The target is the DUF6957 domain-containing protein from Gammaproteobacteria: MKSLKEITELLYASGVPMPGSSMSDEDALSYARKNFPCGNFCLVRDWLWLDIETTDAQRHALEKTQRQPALIYAHQVVFDSERRWDVGDFVRSSLLHQFSKGFHFKTLNSVYLLLGPGSRKRANAGTIACLI
The starting binder is a nanobody, numbered sequentially along the chain shown: QVQLVESGGGSVQPGESLRLSCQASGRISDFLNMAWYRQAPGKQRELVARIPVVDRIKYGDSAWGRFTISRDNTRNTVYLQMTSLNVEDTAVYYCNGYRLEEGDNPTLERYWGRGTQVTVSS
Every structure and binding outcome here was computed from predicted interfaces; nothing was measured in a laboratory.

Per the model, binding after Ser29 to Phe, a change in the binder's first binding loop (CDR1), moved sharply downward relative to the reference, which at this point was the starting design. Ser29 had only grazed the target's Leu4. With Phe there, the model could not place the binder confidently, so no new contacts can be read. A small polar residue had become a large aromatic one, and that added bulk may have been hard to fit. The starting design stayed the reference.

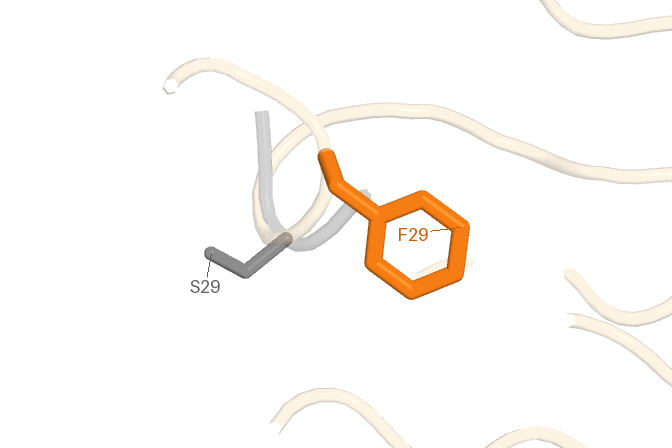
Close-up of Ser29 to Phe, laid onto the earlier design's pose, with the old side chain in gray, the new one in orange and no target residue close enough to be drawn. The close-ups each come from a single predicted structure, whose polar contacts are dashed; the discussion ignores those that don't recur across predictions.

Pro106 to Phe, a change in the third loop (CDR3), rendered the binder less potent at binding the target, by the model's estimate. Pro106 had made only slight contact with the target's Cys130, and the variant's own placement was uncertain. Proline restricts the backbone in a way that Phe does not, so the loop may have lost some of its shape. The reference did not change.

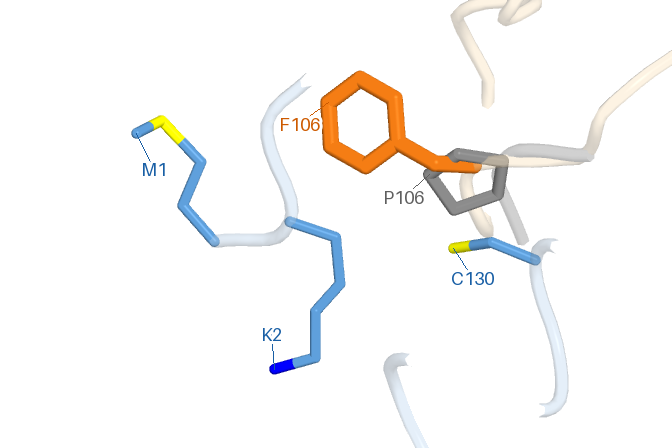
Close-up of Pro106 to Phe, with the target's Met1, Lys2 and Cys130.

For the Leu32 to Gly variant, binding to the target probably deteriorated, and by a large margin. Leu32 sits in CDR1, and in the reference it packed against a cluster on the target: Leu4, Ile7, Thr8, Leu11 and Tyr12. Gly has no side chain to fill that space. The model found no reliable pose for the variant, but the loss of nonpolar contact is a reasonable inference for the drop. Leu32 was kept.

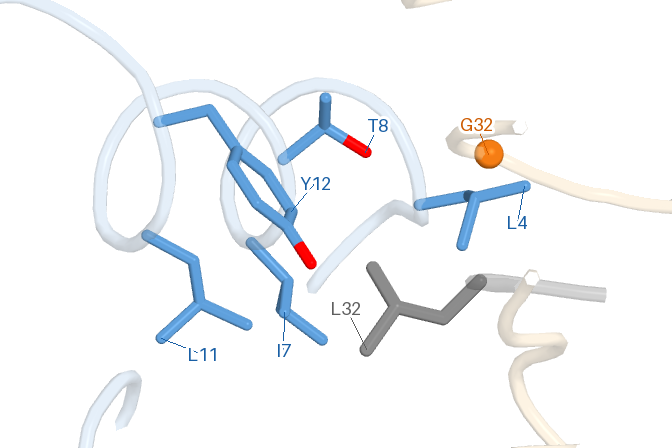
Close-up of Leu32 to Gly, with the target's Leu4, Ile7, Thr8, Leu11 and Tyr12.

Per the model, binding after Leu32 to Phe also moved far downward relative to the reference. This change kept the side chain nonpolar but made it larger and aromatic, facing the same five target residues. The pose was again too uncertain to show where the ring went. Set beside the Gly variant, the result suggests that the site needs a nonpolar side chain of suitable size, not simply as much bulk as possible. The reference still carried Leu32.

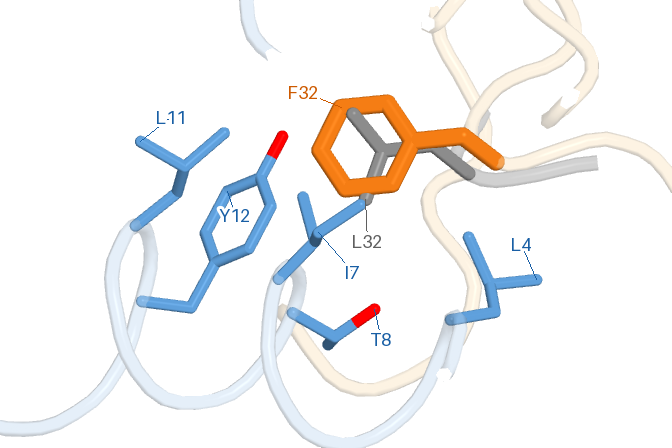
Close-up of Leu32 to Phe, with the target's Leu4, Ile7, Thr8, Leu11 and Tyr12.

Phe31 to Ile, next door in CDR1, rendered the binder much less potent at binding the target, according to the prediction. Phe31 had scarcely met the target's Leu4, and the variant gave no dependable contacts. The loss is therefore out of proportion to anything visible at the interface. Phe31 may matter more to the loop itself than to the target, though the contacts cannot show this. The change was dropped.

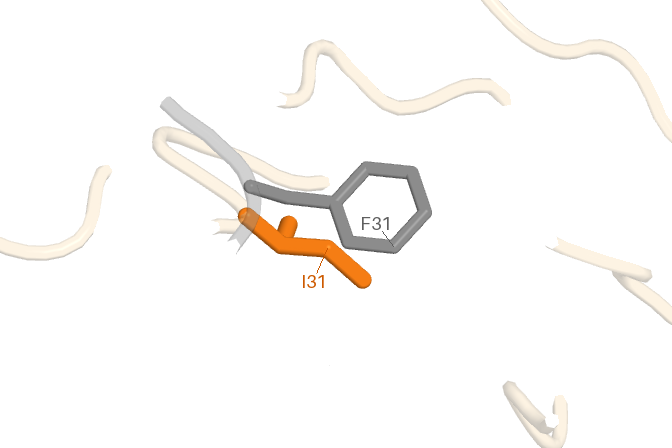
Close-up of Phe31 to Ile, with no target residue close enough to be drawn.

For the Arg56 to Leu variant, binding to the target probably persisted at about the same level. Arg56, in the second loop (CDR2), had used its side chain to hydrogen-bond to the backbone of the target's Tyr12. Leu56 gave up that bond but packed against Tyr12 instead. One kind of contact may have roughly paid for the other. With no gain predicted, the reference kept Arg56.

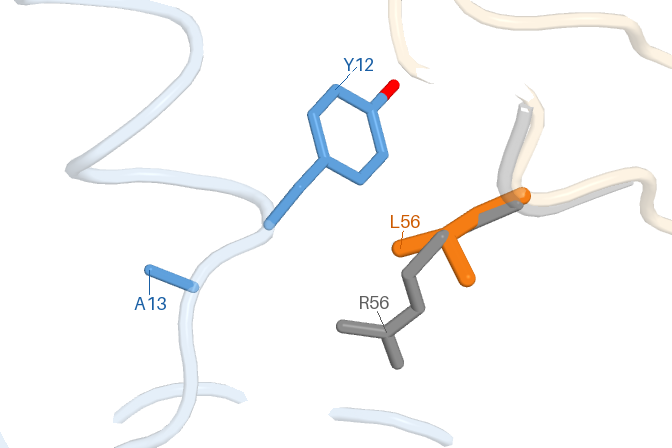
Close-up of Arg56 to Leu, with the target's Tyr12 and Ala13.

Per the model, binding after Pro106 to Leu moved downward relative to the reference. As with Phe at this CDR3 position, the slight touch on the target's Cys130 gave way to a pose that could not be trusted. Leu is nonpolar but not aromatic, so aromaticity was not the only problem. Loss of proline's backbone restraint fits both results. Pro106 remained.

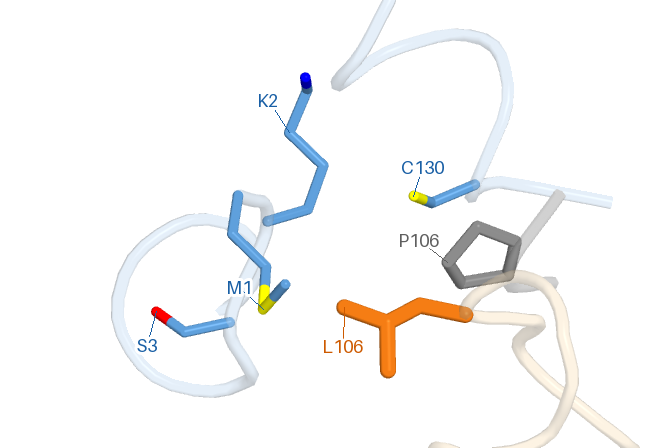
Close-up of Pro106 to Leu, with the target's Met1, Lys2, Ser3 and Cys130.

Phe31 to Pro and Val53 to Leu, made together, rendered the binder far less potent at binding the target, as modelled. Phe31 had lightly touched the target's Leu4, while Val53, in CDR2, had packed on the target's Thr8. Neither new residue was placed with confidence. The pair cannot be separated here, but Phe31 to Ile alone had already been costly, so this variant says little about Leu53. Neither change was carried forward.

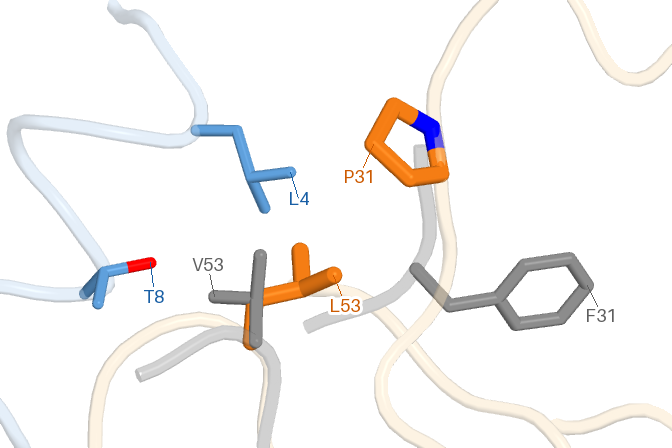
Close-up of Val53 to Leu and Phe31 to Pro, laid onto the earlier design's pose, with the target's Leu4 and Thr8.

For the variant with Leu32 to Ala and Arg50 to Ser, binding to the target probably deteriorated severely. Leu32 had covered the target's Leu4 to Tyr12 cluster. Arg50, in CDR2, had hydrogen-bonded through its side chain to the backbone of the target's His75 and Gly88 and had packed on its Phe90. Both replacements are much smaller, so lost reach and lost packing are likely causes, but the shares cannot be divided and the pose was unreliable. The starting design was still the reference.

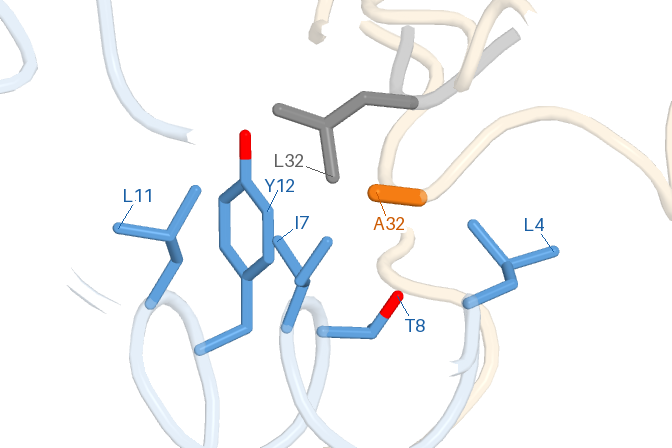
Close-up of Leu32 to Ala, with the target's Leu4, Ile7, Thr8, Leu11 and Tyr12.

Per the model, binding after Val54 to Ile and Lys58 to Gln, both in CDR2, moved upward relative to the reference. Val54 had packed on the target's Thr8 and Tyr12; Ile54 packed on Tyr12. Lys58 had formed a salt bridge with the target's Asp46 and a hydrogen bond to its Gln76, whereas Gln58 made only light contact with His75, Gln76 and Gly88. A hydrogen bond from the binder's Gln44 to the target's Arg83 also disappeared. On paper the contacts thinned, so they do not explain the gain, and neither change can claim it alone. Both were carried forward in a new reference.

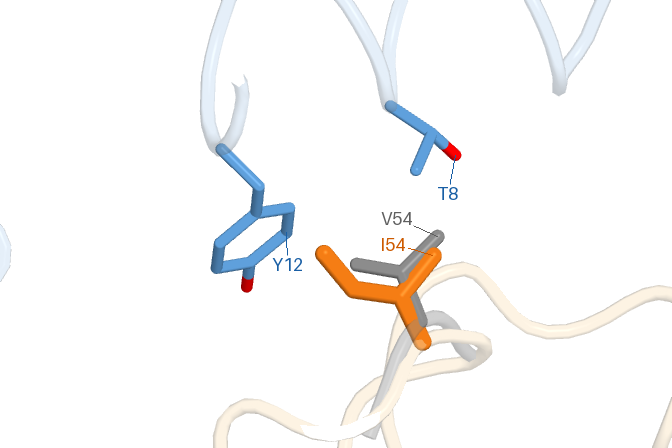
Close-up of Val54 to Ile, with the target's Thr8 and Tyr12.

Phe31 to Asn rendered the binder much less potent at binding the target, in the model's view. Here a small polar residue replaced the aromatic ring in CDR1 that had barely met the target's Leu4. No confident contacts emerged. Ile and Asn each failed alone at this position, so a nonpolar replacement and a polar one were both poorly tolerated, for reasons the contacts leave open. The reference kept Phe31.

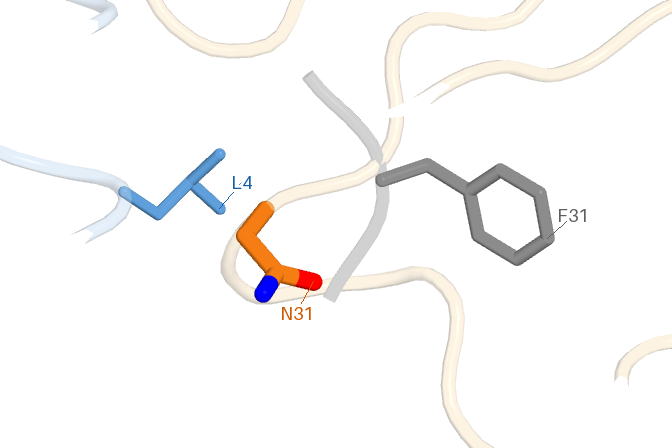
Close-up of Phe31 to Asn, laid onto the earlier design's pose, with the target's Leu4.

For the Arg110 to Glu variant, binding to the target probably deteriorated by a large margin. Arg110, in CDR3, had formed a salt bridge with the target's Asp89. Glu reverses the charge, and two negative groups repel, which is the likely reason for the loss, although the variant's pose was uncertain. Arg110 was retained.

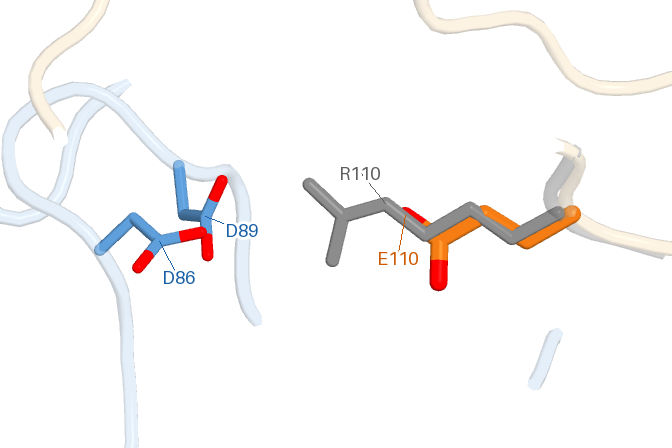
Close-up of Arg110 to Glu, laid onto the earlier design's pose, with the target's Asp86 and Asp89.

Per the model, binding after Arg110 to Leu moved far downward relative to the reference as well. Leu removes the positive charge without adding a negative one, and it found no lasting contact on the target. Repulsion is thus not needed to explain a loss here; going without the salt bridge to the target's Asp89 may be enough. The reference was unchanged.

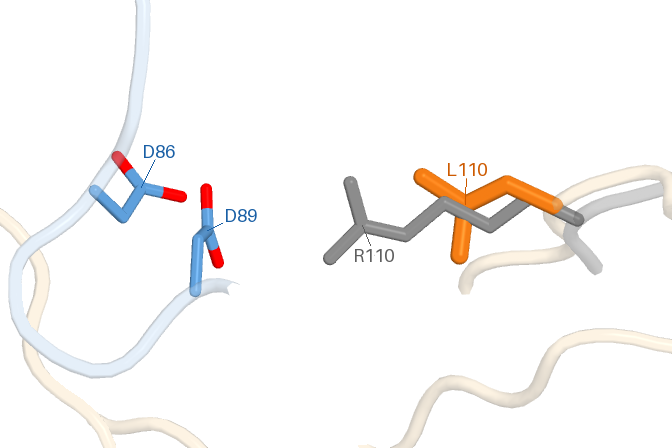
Close-up of Arg110 to Leu, with the target's Asp86 and Asp89.

Val53 to Arg rendered the binder more potent at binding the target, the model predicted. In CDR2, Val53 had packed on the target's Thr8. Arg53 packed on Leu4 and gained a hydrogen bond to Thr8. A longer, polar side chain could plausibly serve both neighbors, using its carbon chain for one and its charged end for the other. This change joined Ile54 and Gln58 in the new reference.

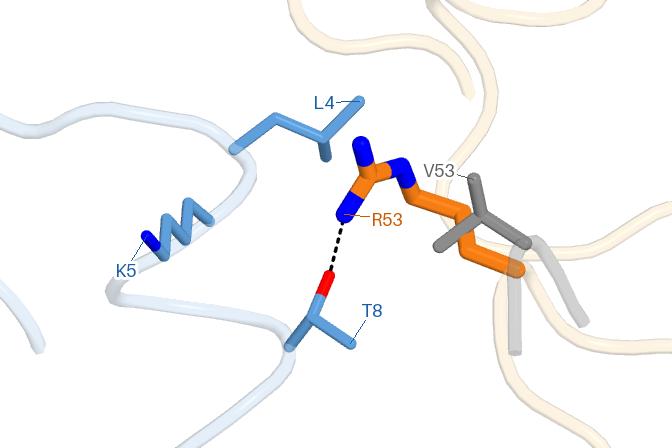
Close-up of Val53 to Arg, with the target's Leu4, Lys5 and Thr8.

For the Tyr98 to Arg variant, binding to the target probably improved, and by a large step. Tyr98, in CDR3, had packed on the target's Phe90. Arg98 kept that packing and added a hydrogen bond to the target's Tyr73. Elsewhere, the binder's Asn33 gained a hydrogen bond to Tyr12, Arg53 also packed on Thr8, and Arg50 formed a salt bridge with Asp89 while giving up its bond to the Gly88 backbone and its packing on Phe90. The added polar and charged contacts are a likely source of the gain. Arg98 entered the reference.

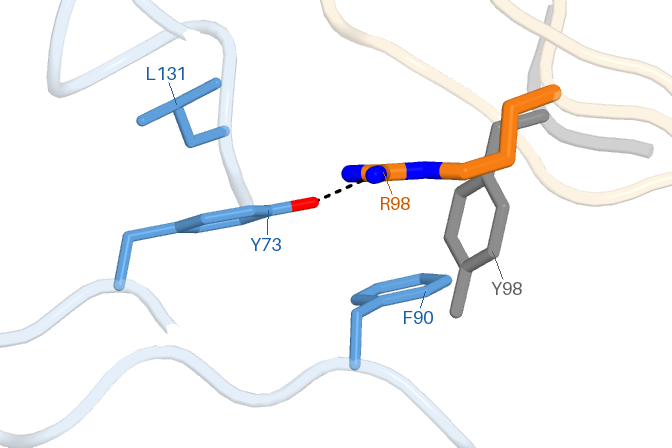
Close-up of Tyr98 to Arg, with the target's Tyr73, Phe90 and Leu131.

Per the model, binding after Arg50 to Lys and Arg98 to Lys moved sharply downward relative to the reference. Lys50 hydrogen-bonded to the backbone of the target's His75 and Gly88 but lost the salt bridge with Asp89. Lys98 took up a salt bridge with Asp89 and still packed on Phe90, but no longer bonded to Tyr73. The binder's Tyr37 lost its contacts with Asp89, and Arg45 lost a backbone-to-backbone hydrogen bond with Val87. Positive charge alone was evidently not sufficient; Arg can form more hydrogen bonds than Lys, which may matter here. The two changes were not tested apart, and both were dropped.

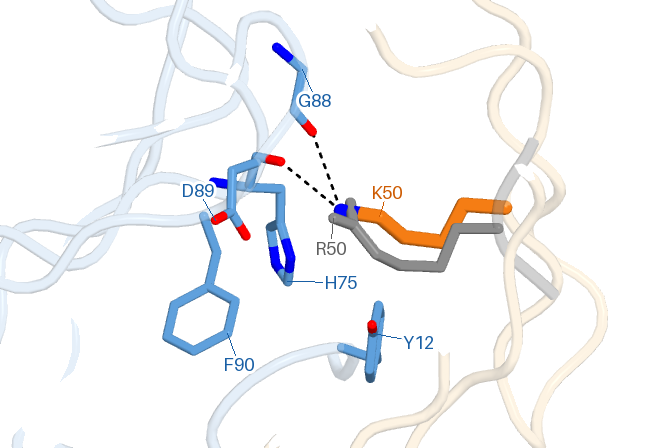
Close-up of Arg50 to Lys, with the target's Tyr12, His75, Gly88, Asp89 and Phe90.

Asp30 to Ser and Leu108 to Lys, made together, rendered the binder far less potent at binding the target, as computed. Asp30, in CDR1, had just brushed the target's Leu4. Leu108, in CDR3, had packed on the target's Ile7 and shared a backbone-to-backbone hydrogen bond with Cys130. Placing a charged Lys against nonpolar Ile7 is a plausible cost, but the pose was unreliable and Asp30 may have contributed. The reference stood.

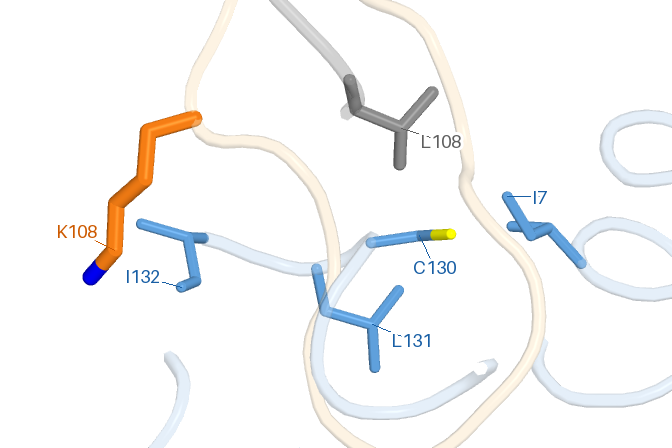
Close-up of Leu108 to Lys, laid onto the earlier design's pose, with the target's Ile7, Cys130, Leu131 and Ile132.

For the variant with Arg53 to Phe and Pro106 to Ile, binding to the target probably deteriorated. Arg53 had packed on the target's Leu4 and Thr8 and hydrogen-bonded to Thr8; Phe53 held no stable contact. Ile106 did gain packing on the target's Lys2 and Cys130, yet the binder's Leu32 lost its packing on Ile7. Losing the polar contact at 53 may have outweighed the new packing at 106, though the two effects cannot be separated. The reference kept Arg53 and Pro106.

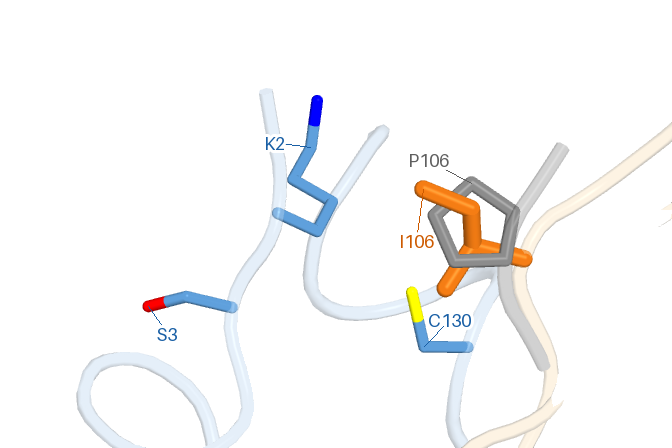
Close-up of Pro106 to Ile, with the target's Lys2, Ser3 and Cys130.

The best design overall was therefore the starting nanobody with Val54 to Ile, Lys58 to Gln, Val53 to Arg and Tyr98 to Arg, and its predicted binding was far better than at the start: QVQLVESGGGSVQPGESLRLSCQASGRISDFLNMAWYRQAPGKQRELVARIPRIDRIQYGDSAWGRFTISRDNTRNTVYLQMTSLNVEDTAVYYCNGRRLEEGDNPTLERYWGRGTQVTVSS

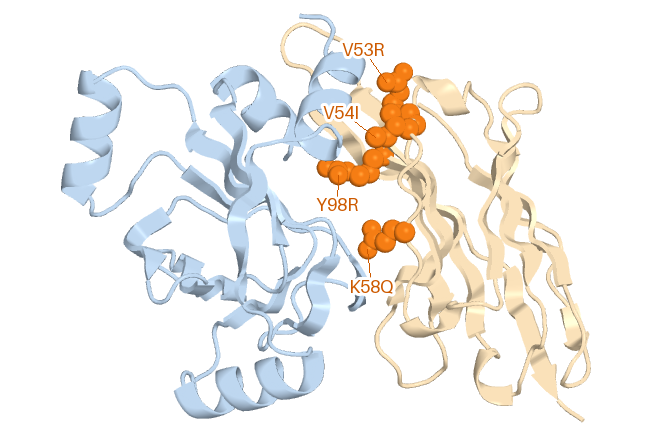
The whole final complex, with the target in pale blue, the binder in pale orange and the side chains that differ from the start as orange spheres.

What does this target want from a binder? The predictions favor a nonpolar patch beside a set of positive charges. At position 32, Leu suits the target's Leu4, Ile7, Thr8 and Tyr12; Gly and Phe both fared far worse alone, and Ala did so in a pair. At 110, the predictions favor Arg facing Asp89, and advise against a negative or nonpolar replacement. At 98, Arg outdid Tyr by joining Tyr73 and Phe90. Arg50 also meets Asp89 in the final design, but its value was tested only in pairs, as was the replacement of Arg98 by Lys.

In CDR2, Arg at 53 is favored over Val for reaching Leu4 and Thr8, while Phe there lost ground only alongside another change. Ile54 and Gln58 are worth keeping together, since their separate effects are unknown. Position 56 looks tolerant: Arg and Leu were predicted to be about equal.

Some positions matter despite touching the target little. Phe31 and Pro106 are best left alone, and a bulky aromatic at 29 is best avoided. A charged residue at 108 is a risk, though that rests on one paired variant. More contact is not always better: Ile106 gained packing in a variant that lost ground, and the Ile54 and Gln58 pair gained while its contacts thinned.